Designing a minibinder against N-alpha-acetyltransferase 40

The site on N-alpha-acetyltransferase 40 combines a loop with exposed backbone groups, an alanine-rich helix, and strands bearing aromatic and charged side chains. A binder must cover the nonpolar patches while compensating polar groups for the water they lose. Nothing here is measured: all structures and effects on binding come from computation.

Target sequence: MIVKKVNLRLSLASIDDLPFARELTRVNMRAYYAQYGLIWQPAAFDAEWPSRESYLIHRESCLIGFLGITVEKNYLYVRDIQLVEAYRGEGVGAWAMTRIAHMAAERRCERIRLKVFKSNPATALYRRLGYASVGEETALLWMERLVDER

Starting binder, 78 residues: RKVQSEWDMIRFAEGALKLAEEDPEAFKKYAKEFVKLYEEQRPYYERRRRRGASRREREQLEELEILYLIILILLAAA

The two are predicted to dock like this:
């Protein structure tokens, strides 16, 4: 799939974007949580939102998703990448991960870490982007990549 | 029957704790919700610690217990 990068952009999210991010995450993640007998708790999402560095993803004027990160010491943690369903499978996820890698390099992080449901097809994308499994839980893989200096 | 993952609960606790100085009312709200959820899930976490948990999961369960105790102390002091 060819990514239409010229039409994608990030902008810093604020507290006003919480309802959009919460609902998109709820919709996207409920099936994964249910599959493993887990409850997605909106209070947990809300409590964490102020401490995350979150970005809206637009294609031209259309809001199509968001991503959220935190930086702790030498690690950048990808907390969320959520896309509106109509825009999945078009390379936006790979584009978003490229943007995150640039952020990690700018912050001089050594590694990027994330957790992903084992059943999520994004696991294949992360492996193609150089992420490797470094641990697991019952439902989740813990994945990590070294940051390239280029 | 459904449970909260230890990973999500650690994030919940950390999010609530970061509010303690900046927004004490929001801290109290989320901390109380966190405590309720943690206590409901404690038997499951203890079973996981004894069987089936990886080393990384056991470390997370220990971290989660510490966060729970910290939040209880802060709620009692509030």
């Amino acid at each position: 799939m060819i990514v239409k990068k010229v039409n994608l952009r990030l902008s810093l999210a604020s507290i006003d974007d919480l309802p959009f991010a919460r609902e998109l995450t709820r919709v996207n993640m409920r099936a994964y949580y249910a599959q493993y007998g887990l409850i997605w708790q909106p209070a947990a999402f809300d409590a964490e939102w102020p401490s995350r560095e979150s970005y809206l993803i637009h294609r031209e004027s259309c809001l199509i998703g968001f991503l959220g990160i935190t930086v702790e010491k030498n690690y950048l943690y990808v907390r969320d990448i959520q896309l509106v369903e109509a825009y999945r499978g078009e390379g936006v996820g790979a584009w978003a991960m490229t943007r995150i890698a640039h952020m990690a390099a700018e912050r001089r992080c050594e590694r990027i870490r994330l957790k992903v449901f084992k059943s999520n097809p994004a696991t294949a994308l992360y492996r193609r982007l150089g992420y490797a499994s470094v641990g697991e839980e019952t439902a989740l893989l813990w994945m990590e990549r070294l940051v390239d200096e280029r | 029957r459904k449970v909260q993952s230890e990973w999500d609960m650690i994030r919940f606790a950390e999010g609530a704790l970061k509010l303690a100085e900046e927004d004490p009312e929001a801290f109290k709200k989320y901390a109380k919700e966190f405590v309720k959820l943690y206590e409901e899930q404690r038997p499951y976490y203890e079973r996981r610690r004894r069987r089936g948990a990886s080393r990384r999961e056991r470390e997370q369960l220990e971290e989660l217990e510490i966060l729970y105790l910290i939040i209880l102390i802060l709620l009692a002091a509030a």

Each variant carries one or two swaps and is compared with the template, the best design up to that point.

(1) The Q4V+F12W substitution enhances predicted affinity for the target, and the variant becomes the template. In the binder's opening loop, V4 packs against target I39 and Q41, as the glutamine did. On helix 1, F12 lay against target A43, A44 and A47, whereas W12 covers Q41, A43 and A44. A broad indole plausibly suits a surface of small side chains, but neither swap can be credited separately.

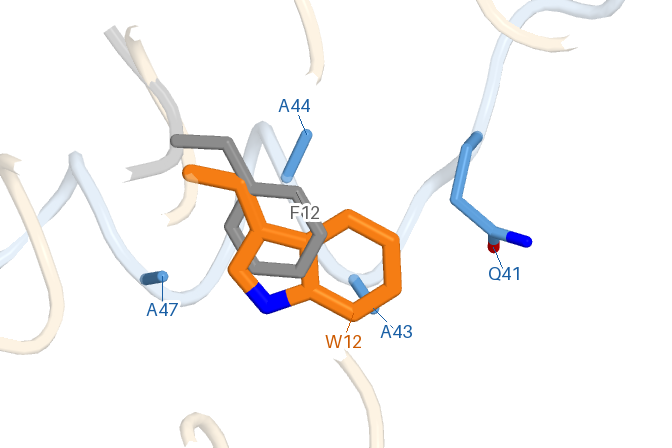
F12W beside target Q41, A43, A44 and A47, with the old side chain gray, the new one orange and target residues blue. In every panel, a dashed line is a polar contact in that particular model; only those that persist from model to model count as bonds in the text.

(2) Under D8Q, modelled binding is better, and the swap is kept. D8, on helix 1, packed against target Y33 and hydrogen-bonded to it. Q8 instead bonds to the backbone of target Q41 and touches A44. The longer, neutral amide probably reaches the loop more easily and costs less to bury than a carboxylate.

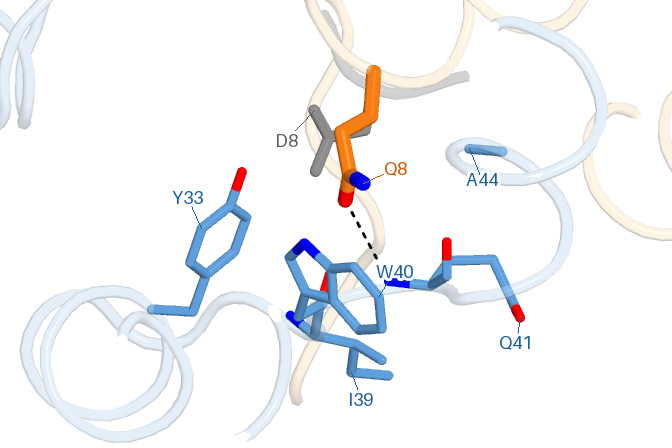
D8Q with target Y33, I39, W40, Q41 and A44.

(3) V4I is predicted to strongly disfavor complex formation. V4 rests against target I39 and Q41, but with isoleucine no reliable bound arrangement emerges. Since the longer glutamine was accommodated, the difficulty may be extra branched, nonpolar bulk.

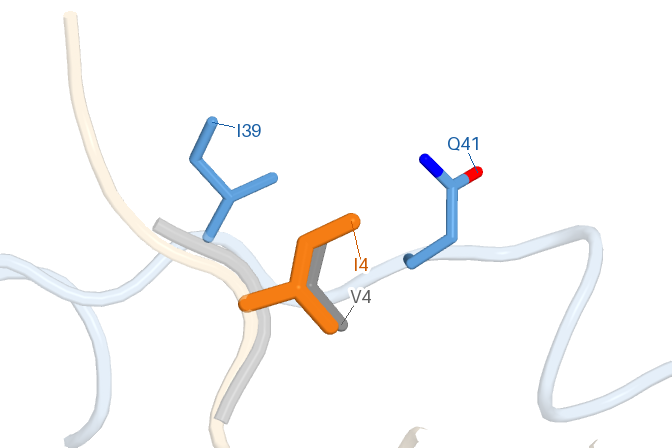
V4I with target I39 and Q41.

(4) The binder bearing V4L+E57Q is expected to stick far less well than the template. V4 contacts target I39 and Q41, and E57, on helix 3, grazes target T138. The variant cannot be placed with confidence. Leucine may share isoleucine's difficulty, although the lost charge at binder position 57 could also contribute.

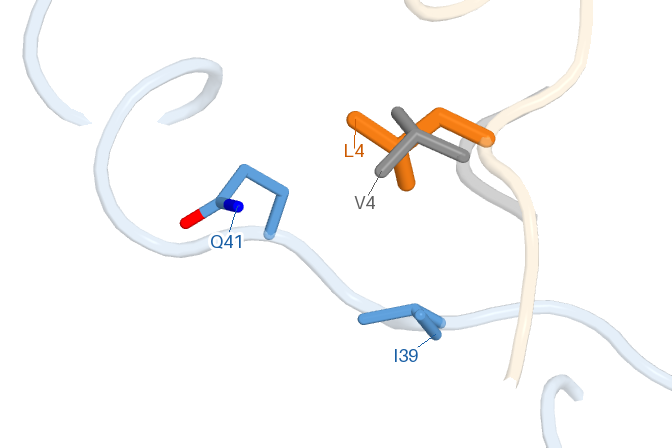
V4L with target I39 and Q41, the variant overlaid on the earlier design's pose.

(5) The W7V+Y30T substitution sharply reduces predicted affinity. In the template, W7 on helix 1 packs against target K115, and Y30 on helix 2 against target D46 and A47. The variant has no dependable binding mode. Two large rings give way to small, beta-branched side chains, which probably cover less surface and suit helices less well.

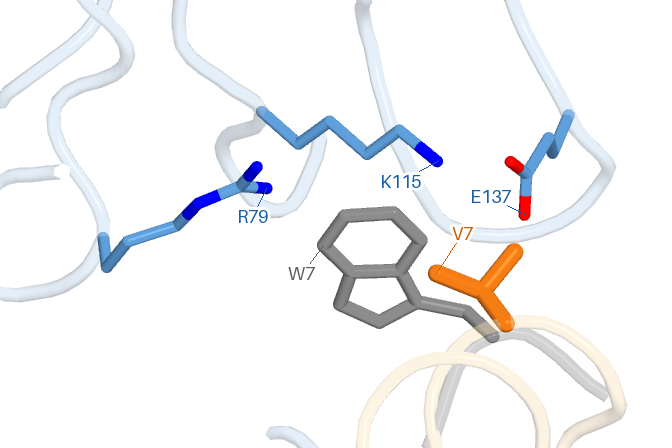
W7V with target R79, K115 and E137, the variant overlaid on the earlier design's pose.

(6) Under A16E+E33M, computed binding is much worse. A16 on helix 1 and E33 on helix 2 only brush target A47 and A43, respectively, yet the variant yields no convincing complex. A carboxylate may be hard to house in place of the small alanine, but the two effects cannot be separated.

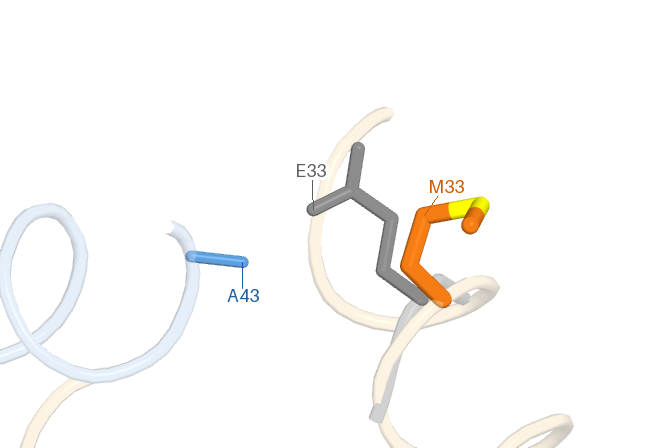
E33M with target A43, the variant overlaid on the earlier design's pose.

(7) S54T+Q60D is predicted to strongly favor complex formation, and both swaps enter the template. In the loop before helix 3, S54 had no persistent partner, whereas T54 packs against target E137. On helix 3, Q60 hydrogen-bonded to that glutamate, whereas D60 puts a like charge near it, normally a penalty. Elsewhere, binder W7 gains contacts with target L38 and F117, while binder Q8 leaves A44 and bonds to the backbone of target I39. Better seating of the whole binder may outweigh the repulsion, though which swap produces it is unknown.

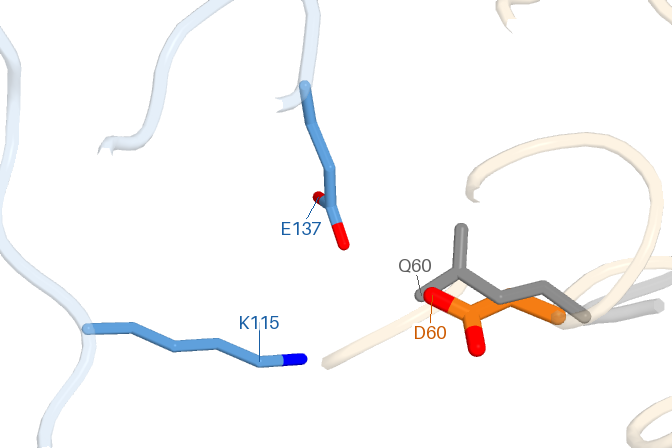
Q60D with target K115 and E137.

(8) The binder bearing E14R is expected to stick far less well than the template. Neither residue at this helix 1 position touches the target consistently, but binder W12 loses a contact with target A47. The charge reversal may disturb the helix or its placement; direct contacts do not explain so large a loss.

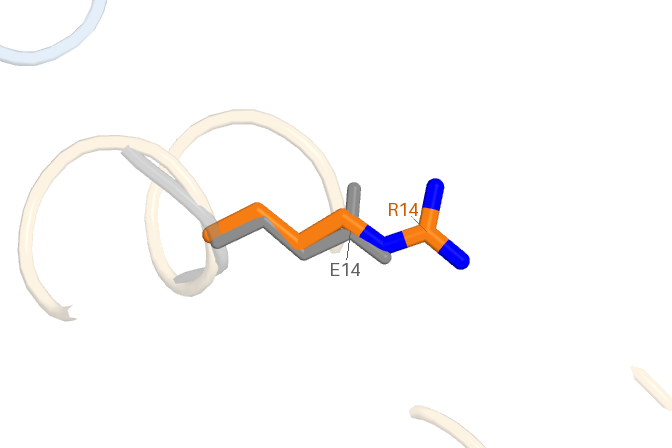
E14R, with the old binder overlaid on the new pose and no target residue close enough to draw.

(9) The E33Q+A78L substitution greatly reduces modelled affinity. Binder position 33 skims target A43 before and after, and the C-terminal position 78 makes no steady contact. Binder Q8, however, loses its packing on target Y33 and its bond to the I39 backbone, packing against Q41 and A44 instead. This suggests an indirect effect on how helix 1 sits.

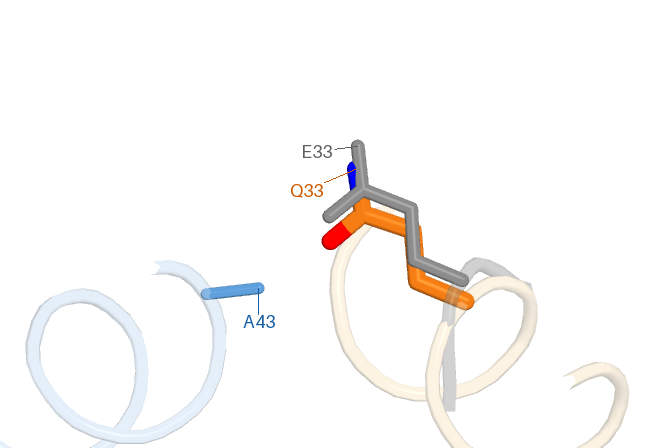
E33Q with target A43.

(10) Under A13G, predicted binding is worse. Neither residue has a lasting contact with the target. Glycine makes the backbone more flexible, so it probably weakens helix 1 right beside binder W12.

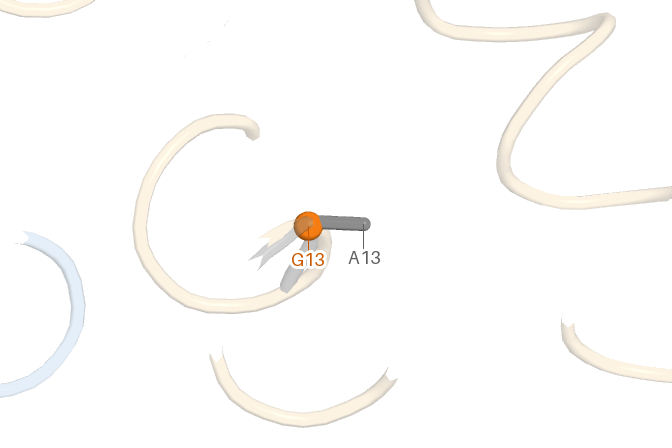
A13G, with no target residue close enough to draw.

(11) I10V+E33Q is predicted to disfavor complex formation. Binder position 10, on helix 1, has no regular target partner with either residue, and position 33 still only grazes target A43. The contacts leave the decline unexplained.

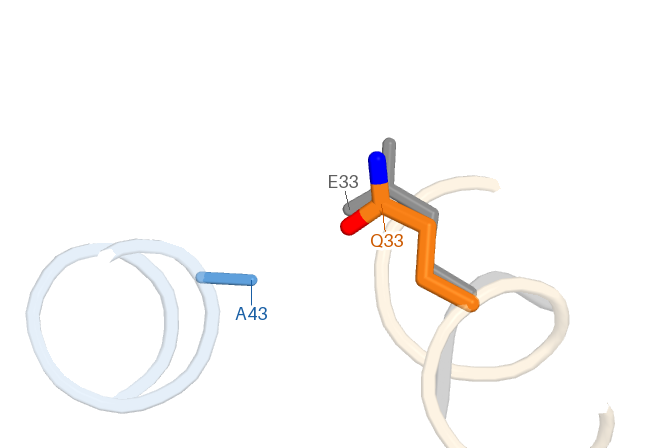
E33Q with target A43.

(12) The binder bearing G15S is expected to stick much more weakly than the template. G15, on helix 1, lies just within reach of target A47, E48 and S51, whereas serine presses against A47 and E48. Added contact need not help: the two helices probably approach so closely that a side chain holds them apart.

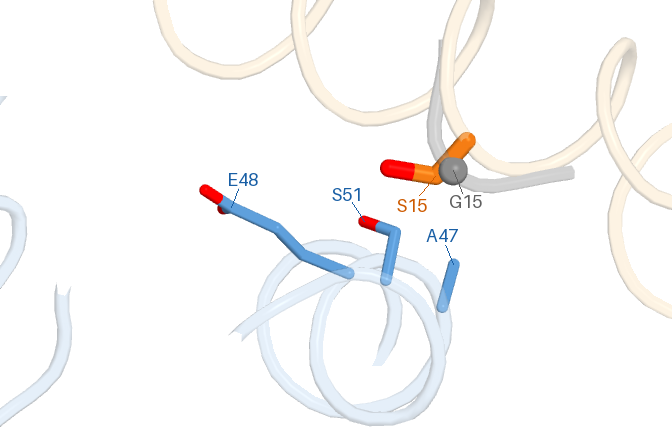
G15S with target A47, E48 and S51.

(13) The G15A+E22K substitution markedly reduces predicted affinity. Like serine, A15 packs against target A47 and E48, while binder position 22, on helix 1, remains without a steady partner. Binder W7 loses target L38, binder K18 loses S51, and binder R56 loses its bond to the V134 backbone. These scattered losses fit the idea that a side chain at position 15 displaces the binder, although E22K may share responsibility.

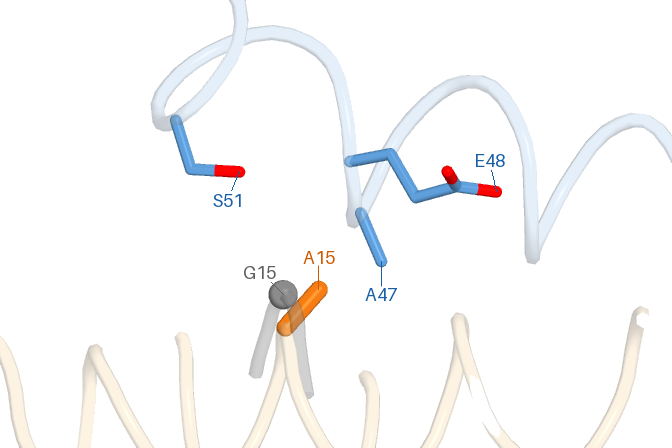
G15A with target A47, E48 and S51.

(14) Under S5A+I71V, modelled binding is essentially unaffected, and the template stands. In the opening loop, A5 packs against target L38 as serine did, so the hydroxyl appears dispensable. Binder position 71, on helix 3, has no stable target contact in either form.

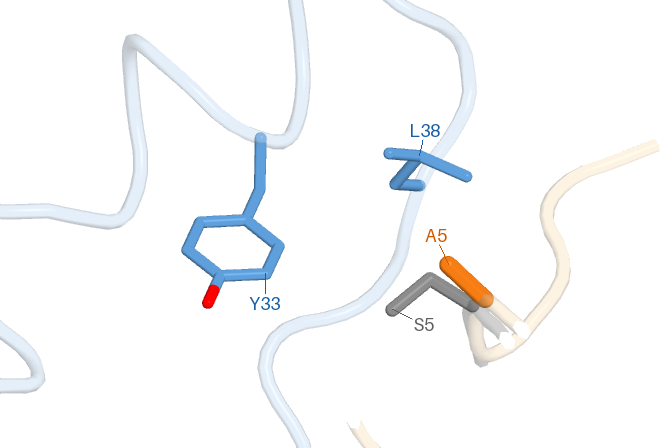
S5A with target Y33 and L38.

(15) E33Q alone is predicted to strongly disfavor complex formation. The light touch on target A43 persists, but as in variant 9, binder Q8 exchanges target Y33 and the I39 backbone bond for packing on Q41 and A44. This swap could therefore account for the loss in that variant, although the milder decline in variant 11 is unexplained. The carboxylate seems to matter indirectly, perhaps through the binder's fold or charge balance.

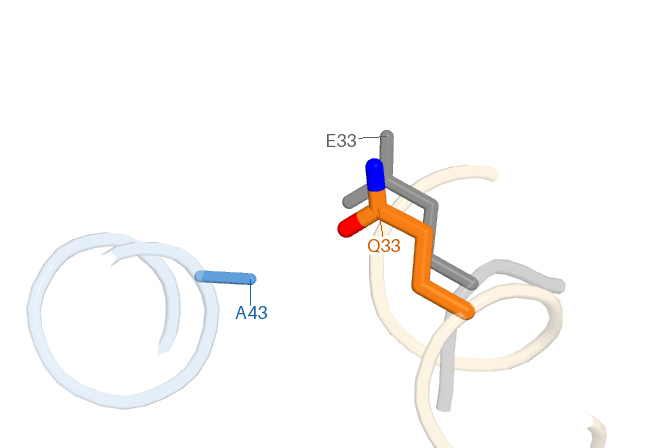
E33Q with target A43.

(16) The binder bearing T54V is expected to stick less well than the template. Threonine packed against target E137, whereas the similarly shaped valine only skims E137 and T138. Binder E6 comes near the like charge of target E137, and binder Q8 again loses its bond to the I39 backbone. The hydroxyl may help shape this binder loop or suit its polar surroundings.

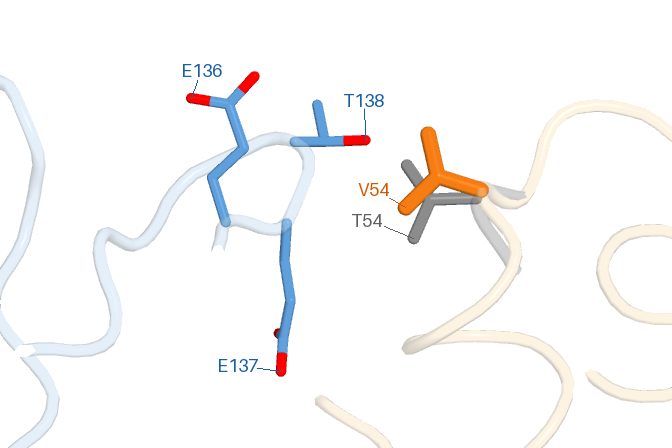
T54V with target E136, E137 and T138.

(17) The K18L substitution severely reduces predicted affinity. K18, on helix 1, packs against target S51, and with leucine no trustworthy complex is found. A flexible, charged side chain probably suits this polar spot better than a branched hydrocarbon, though one contact hardly explains the size of the effect.

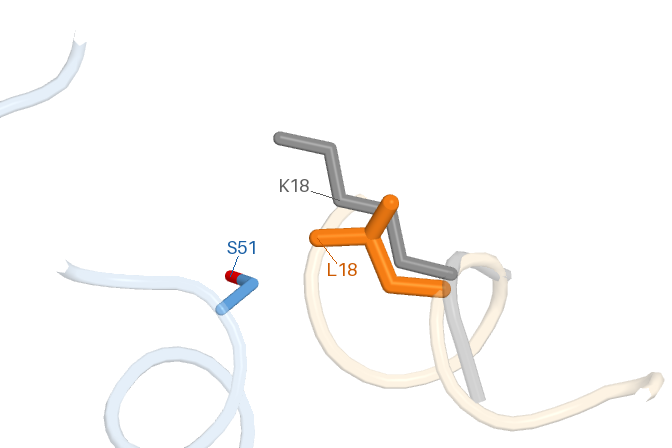
K18L with target S51, the variant overlaid on the earlier design's pose.

The best design is variant 7, which carries Q4V+D8Q+F12W+S54T+Q60D. Its predicted binding is far better than that of the starting binder, and its interface is modelled with confidence.

Final sequence: RKVVSEWQMIRWAEGALKLAEEDPEAFKKYAKEFVKLYEEQRPYYERRRRRGATRREREDLEELEILYLIILILLAAA

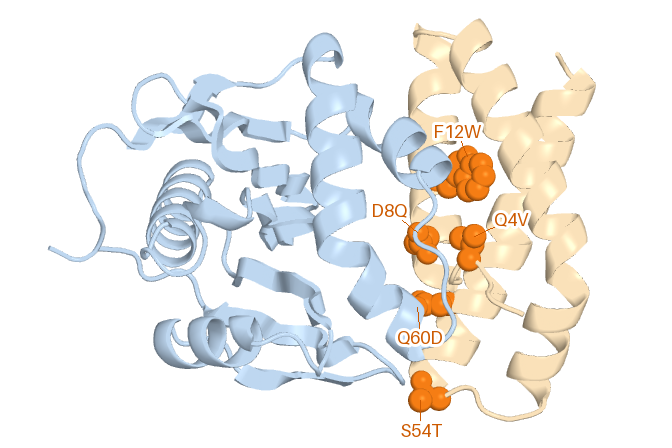
The final complex, with the target pale blue, the binder pale orange and side chains that differ from the start as orange spheres.

The predictions favor a binder that engages the target loop through its backbone groups: binder V3 pairs with target G37 and I39, and a neutral amide at binder position 8 bonds to I39 and Q41. Valine suits neighboring position 4. Aromatic side chains provide broad packing, with binder W7 against target Y33, L38, F117 and L140, binder W12 against Q41, A43, A44 and A47, and binder Y30 against D46 and A47, although none is tested in isolation.

Polar residues complete the modelled interface. Binder R11 forms a salt bridge with target E48, binder K18 meets S51, binder T54 rests on E137, and binder R56 and E57 hydrogen-bond to the V134 backbone and T138, respectively. D60 accompanies a large predicted gain but is not shown to help by itself.

The predictions argue against any side chain at binder position 15, larger branched residues at 4, nonpolar replacements at 18 and 54, and glycine at 13. They also favor keeping binder E14 and E33, which matter despite making little or no contact with the target.